# Designing a minibinder against the tail completion protein

A phenylalanine marks this site on the tail completion protein, lying on a strand with an acidic residue two positions away on either side. Nearby are aliphatic side chains, a short helix and loops carrying both charges. Structures here are computed, as is every verdict on whether binding improves, declines or holds; nothing is measured.

Target sequence: MSNQGIRGFYQITNTLKDKLLEDININTVTTGDISDINLRKQDMFPMAHIIVNSVVVGEQTLSFNLSVLSMDMVNQSKDLPVDIFTGNNNLQDILNTHLGVLNKLIQLLRRGSLHTDQYQLVGDPTLEPFYDRFENQLAGFTATMDIIIYNDITIC

Starting minibinder, 86 residues: SSSKDRLANKFANSFVKMFKKYGQSDDEEDKRTSRLKARLFRHFFKRLLGLSDEKIISLLRENAAKSLNKEEQEKAIEFYKKRVQQ

In silico complex, binder last:
């Protein structure tokens, strides 16, 4: 009996976690469902969160559909109103930073070390921004992607 | 059913569990974090799954009915609406 399915899950989630943590812009990486994101601890930010949406079992492959969020809390400067039109927040900086985090991860899968390690990215992922324009602002990008790994299970 | 339908129900069920845990909380941090999480759920329903706001409400009601009575179902829907309101 093979553990390839179980190791495949840990292999991809830990590998993505480790690569995200190499980015100077990411302090913490967590995994789970949307509700598992720890929004109560400010010192975890900037952060990434990995959601495994589904796994499709092929004859020799596992195809993981994953969502990766890369995000931070928007800071409002109470003491330094700079421009009435742009406001006193760092939203644009957050969006720029976390687009870069996810773009780097995607290029590692497409043509970098993760590609060399035989993780195969399917197609061109779309990066979707999210932000809240009111109080308690969270902002960042989500990338949803399919990543293929080999399923080397031996059957009698 | 399709893999998108299965994922939609997974997210909707996860939202209902969040409502059960935080739906009656007066704690301001619970209100803040549940608002942010509800907006992330809406983001996934709309962007990942392509659902309209009407279909999201229908989906949430269907999943709430699995474990909640009718009064609680409507409270869960109002919890979602209030939290995603901008």

The binder lays helix 2 across the site, reaching from target R40 to target F130, while helix 1 meets target D33, I34 and N53. Each mutant is built on and compared with the incumbent, the best design so far. Residues belong to the binder unless marked as the target's.

## The two contact helices

The first mutant combines L7V, K10R, T33A and K37L. L7 rests on target N53, K10 grazes target V52, T33 lies against target L39 and R40, and K37 hydrogen-bonds to the backbone of target S35 and I37. It ranks lower than the start. R10 gains a backbone hydrogen bond to target V52, but L37 cannot keep the lysine's bonds, and A33 scarcely reaches its neighbours. Reduced packing around target R40 may contribute.

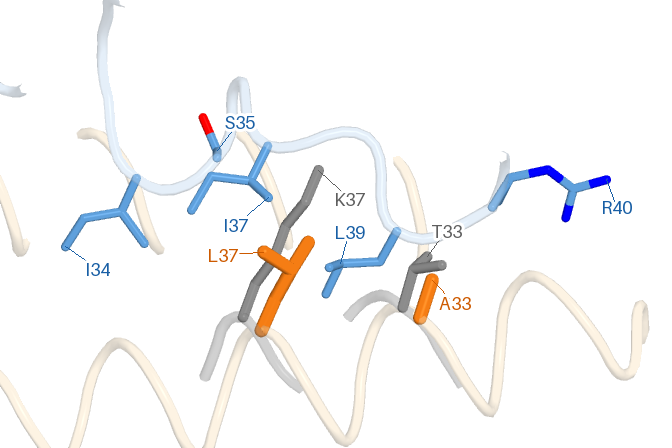
K37L and T33A near target S35, I37, L39 and R40, with old side chains gray, new ones orange and target residues blue. Each close-up shows one of several predicted models, with close polar atoms joined by dashes; some don't hold up in repeat predictions, and the text doesn't count them.

F11L, E29H and R35L alter a phenylalanine on target I34, a glutamate against target R40 and an arginine paired with target E135. The set is predicted to weaken binding greatly. All the replacements make only glancing contact, so packing and a salt bridge apparently go without compensation.

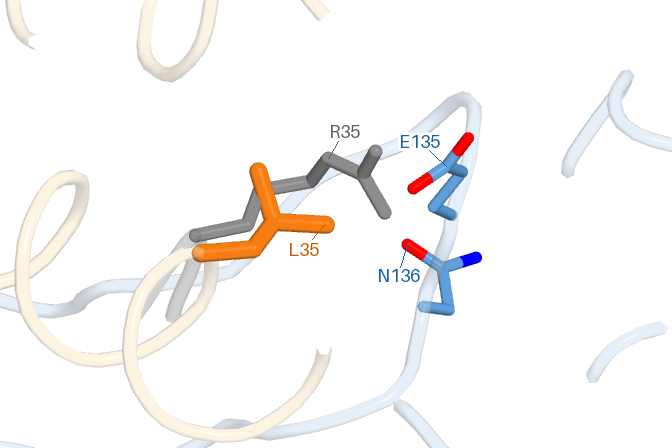
R35L beside target E135 and N136.

## Helix 2 and the surface around target F130

Next come F11Q, L36R, R39F and L48V. Beforehand, F11 touches target I34, L36 touches target L39 and N136, R39 forms a salt bridge with target D132, and L48 sits on target T144. This mutant ranks higher and becomes the incumbent, with all four mutations carried forward. F39 spreads over target F130, Y131, D132, N136 and L138, while R36 reaches target M73 and hydrogen-bonds to the target N136 backbone. Q11 makes little contact, and V48 meets target T142. Broad aromatic packing plausibly outweighs the lost salt bridge, though no mutation is isolated.

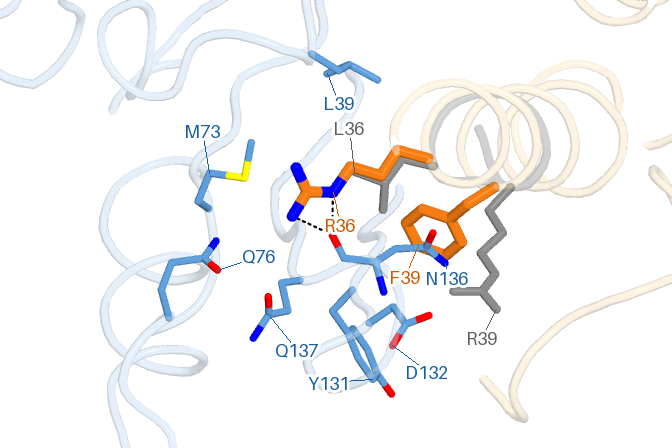
L36R and R39F among target M73, Y131, D132 and N136.

E29D, R36Y, F39R and L40I change both of those central residues, along with E29 on target R40 and L40 on target L39, F130 and L138. The result ranks far lower. R39 recovers its salt bridge, but neither it nor I40 packs against target F130. Y36 loses the bonds to target N136, and the shorter D29 hardly reaches target R40. Uncovering the target's ring is a likely cost.

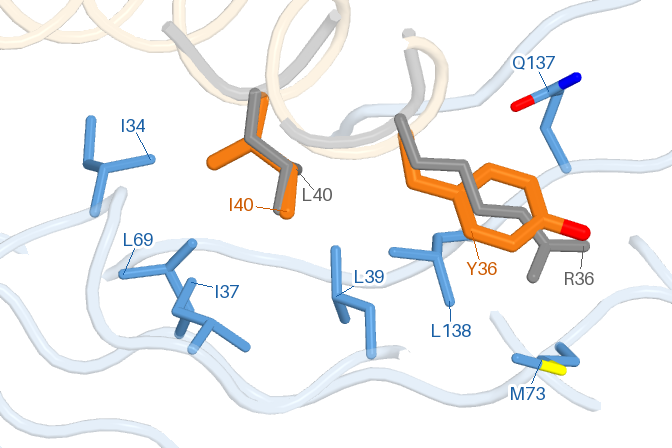
R36Y and L40I with target I34, I37, M73, Q137 and L138.

With R36M, F39E and F41I, the residues replaced are the arginine bonded to target N136, the ring beside target D132 and another ring on target I34 and S35. The combination is predicted to be strongly deleterious. E39 puts negative charge next to target D132, M36 packs without hydrogen bonding, and I41 barely meets the surface. Repulsion probably compounds the loss of aromatic packing.

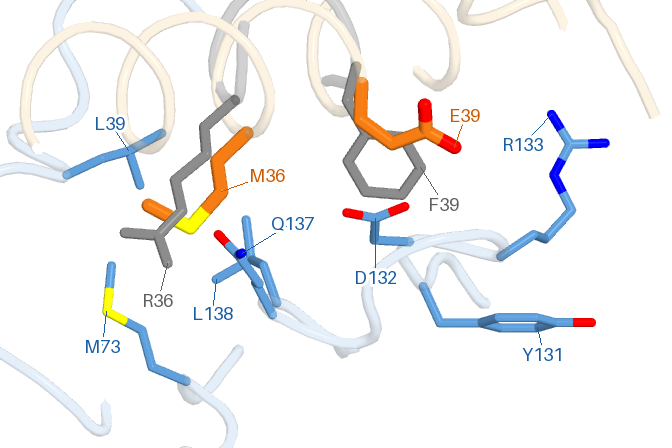
R36M and F39E near target L39, M73, D132 and Q137.

S14D, E29A, D30S and F39Y affect a serine hydrogen-bonded to target D33 and S35, the acidic pair at target R40, and the ring on target F130. The mutant ranks lower. D14 makes hydrogen bonds but sits near the like charge of target D33, and S30 replaces a salt bridge with a hydrogen bond. Y39 bonds to the target Y131 backbone while losing target L138. Poorer charge matching could explain the decline.

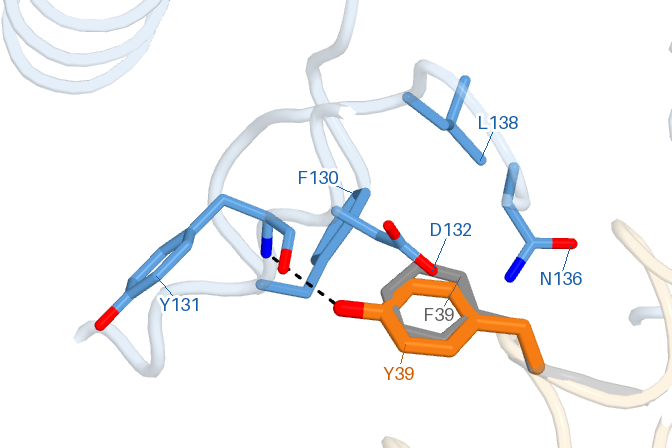
F39Y against target F130, Y131, D132, N136 and L138.

F39Y appears again with S14T, L40V and F44Y. S14 bonds to target D33 and S35, F39 and L40 share target F130 and L138, and F44 lies on target I34 and S67. Predicted binding weakens sharply. Y44 adds hydrogen bonds to target N53 and S67, but T14 loses the serine's, and V40 packs only on target I34. Neither Y39 nor V40 covers target L138, suggesting that added hydroxyls do not repay lost nonpolar contact.

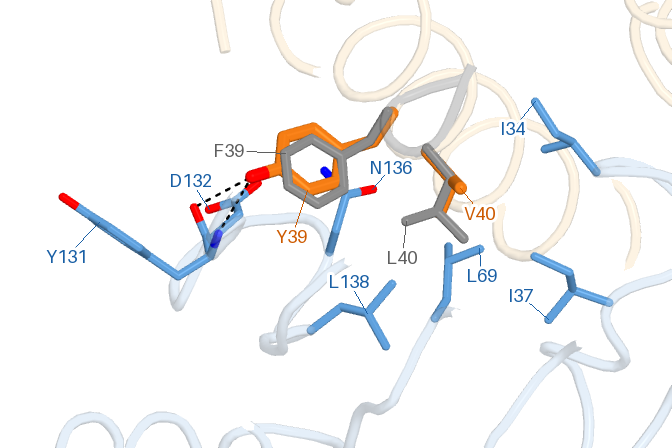
F39Y and L40V near target I34, Y131, D132 and L138.

## Around target D33 and I34

K10R and K37L return, now with R83Q. K10 only brushes target V52, K37 packs against target S35 and bonds to its backbone, and R83 has no stable contact. The mutations are predicted to be beneficial, and all three pass into the new incumbent. R10 forms a salt bridge with target D33 and bonds to the backbone of target V52 and N53. L37 settles on target I34 and L39, Q11 now engages target D33 and I34, and Q83 barely participates.

Arginine's branched head can serve several acceptors, and leucine suits an aliphatic patch, which may explain the gain. The same pair appears in the lower-ranking first mutant, so its companions or the surrounding sequence seem to matter.

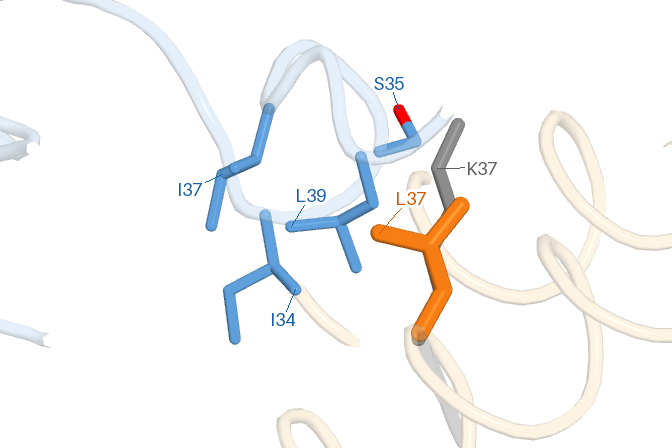
K37L beside target I34, S35, I37 and L39.

## The target E128 strand and the central patch

S14I, E29L, H43V and Q86K replace a serine bonded to target S35, the glutamate on target R40, a histidine that packs on target E128 and F130 and bonds to target T142, and a terminal residue grazing target E135. This mutant ranks far below the incumbent. V43 keeps only target F130, I14 loses the serine's bonds, and L29 still packs on target R40. Nonpolar side chains probably leave polar partners unsatisfied.

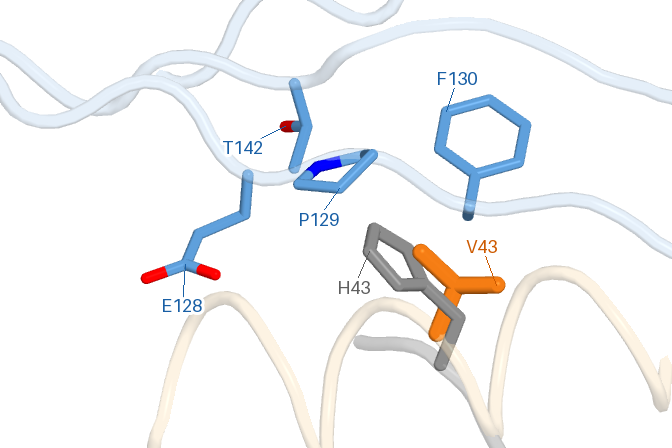
H43V with target E128, F130 and T142.

In Q11Y, F39R, H43Y and R47A, the outgoing residues are Q11, bonded to target D33 and I34; F39 and H43, both on target F130; and R47, paired with target E128. A large loss of binding is predicted. Y11 bonds to target N53 instead, Y43 packs but lacks the bond to target T142, and A47 loses contact. R39 again pairs with target D132 while leaving target F130, which seems a poor exchange.

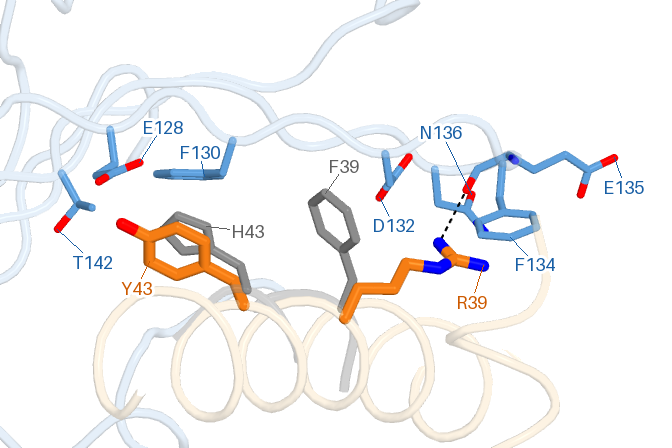
F39R and H43Y near target E128, F130, D132, F134 and T142.

D27V, L40R and F41W change a loop residue grazing target R40, the leucine on target L39, F130 and L138, and the ring on target I34 and S35. The mutant ranks far lower. Its placement on the target is too uncertain to read contacts from. Charge in a nonpolar patch or crowding by tryptophan could be responsible, but both are conjecture.

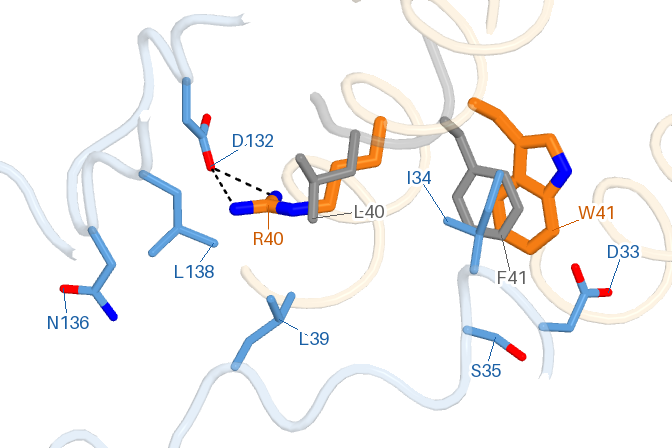
L40R and F41W with target I34, S35, L39 and L138.

R10P, R35W and R36A remove arginines that engage target D33, E135 and N136 respectively, while F39Y alters the ring on target F130. Together they are predicted to be highly deleterious. P10 loses contact and may distort helix 1. W35 and A36 touch their partners without polar bonds, and Y39 again misses target L138. The lost arginine interactions probably account for much of the drop.

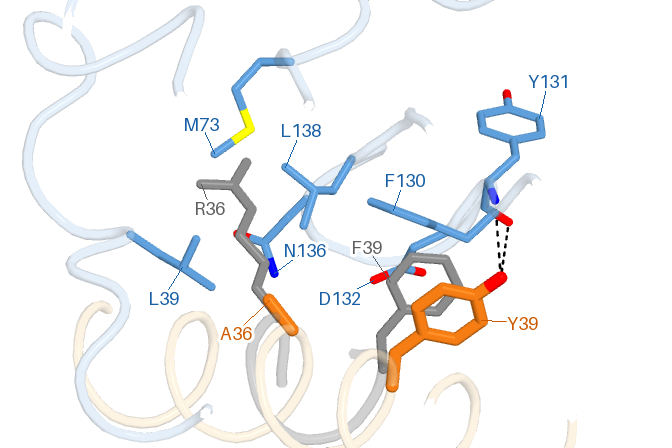
F39Y and R36A near target M73, F130, Y131, N136 and L138.

K17L, R36Q, F41V and Q86K involve light contacts from K17 to target S35 and Q86 to target E135, plus R36 on target M73 and N136 and F41 on target I34 and S35. The design ranks lower. Q36 shifts to target L39 and L138, V41 retains only target I34, and L17 and K86 have no lasting contact. S14 also loses its bonds to target S35, so the shorter side chains may loosen both sides of the site.

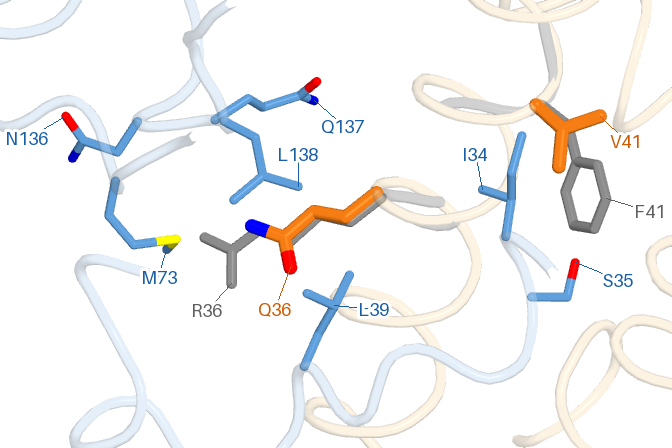
R36Q and F41V among target I34, S35, L39, N136 and L138.

D27N and Q83G change residues that skim target R40 and N136, while H43S and R47S change the pair facing target E128. The set is predicted to weaken binding substantially. N27 and G83 lose contact, S43 hardly reaches target F130, and S47 touches target E128 without a salt bridge. Serine appears too short to do either job, and R10 also loses its salt bridge.

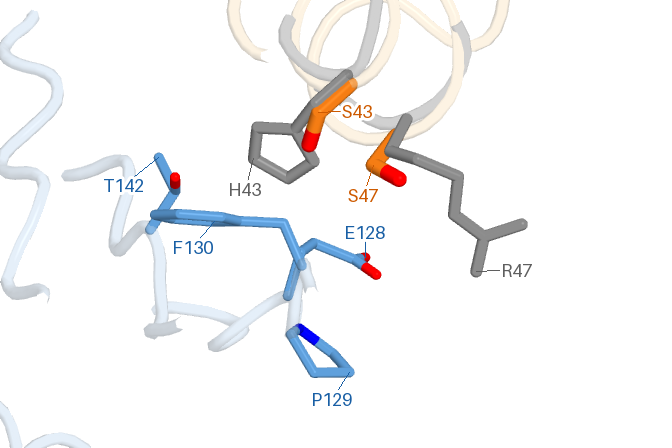
H43S and R47S facing target E128, F130 and T142.

## The target R40 loop and the outer contacts

D27Y, T33W, V48Q and Q86R replace residues that respectively graze target R40, pack on it, rest on target T142 and brush target E135. The mutant ranks much lower. Yet W33 packs on target L39 and R40, Q48 bonds to target T144, and R86 pairs with target E135. Y27 makes no stable contact and E29 leaves target R40, but the contacts do not explain so large a fall.

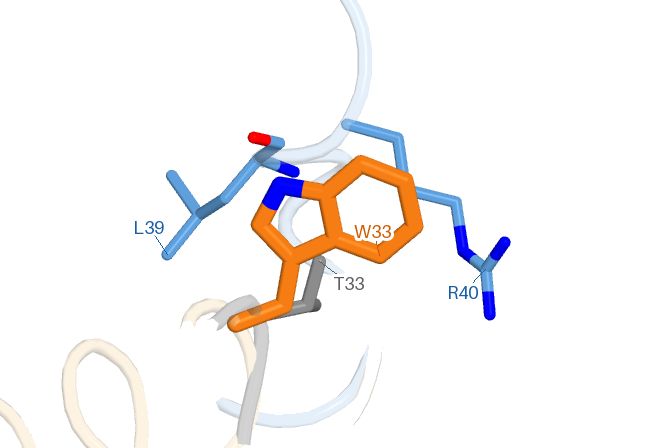
T33W against target L39 and R40.

## Helix 1 and the target F130 patch

L7M, R10K and F39M alter the leucine on target N53, the arginine linking target D33 to the target V52 and N53 backbone, and the ring on target F130. The combination is predicted to be deleterious. M7 keeps its contact, and M39 keeps most of the ring's, apart from target N136. K10 retains only the bond to target V52, and Q11 loses some of its hold. Preserving charge and hydrophobicity without shape is apparently insufficient.

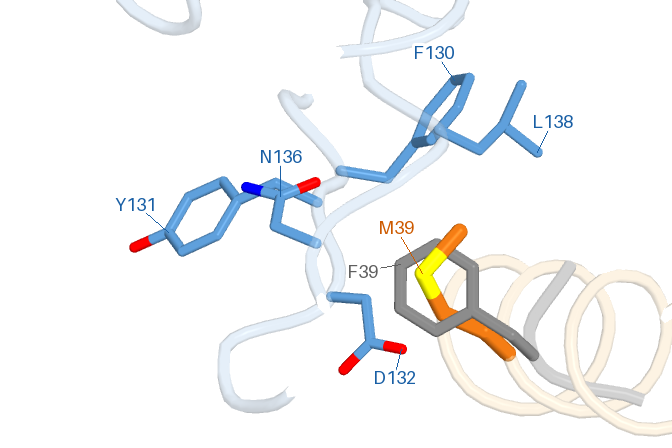
F39M over target F130, Y131, D132, N136 and L138.

## What the target asks of a binder

The best design ranks higher than the start and has a confidently predicted interface. It carries K10R, F11Q, L36R, K37L, R39F, L48V and R83Q.

Final sequence: SSSKDRLANRQANSFVKMFKKYGQSDDEEDKRTSRRLAFLFRHFFKRVLGLSDEKIISLLRENAAKSLNKEEQEKAIEFYKKQVQQ

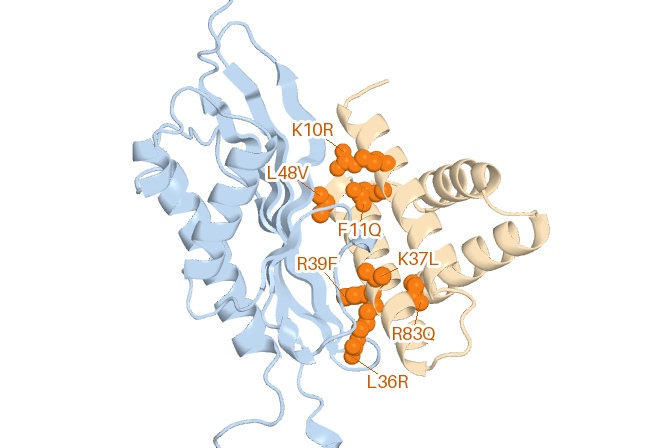
The final complex, with the target pale blue, the binder pale orange and side chains that differ from the start as orange spheres.

The predictions favor a nonpolar centre on helix 2: phenylalanine at 39 and leucine at 40 over target F130 and L138, with L37, F41 and F44 around target I34. At the margins they favor arginine at 10 for target D33 and nearby backbone, at 35 for target E135, at 36 for target N136 and at 47 for target E128. H43 supplies both packing and a bond to target T142, Q11 and S14 bond along target D33 to S35, and acidic E29 and D30 face target R40.

They disfavor acids beside target D33 or D132, shrinking the central side chains, charge at 40, and giving up the ring at 39 for a salt bridge. Every mutant changes several positions, so these preferences are inferences from combinations.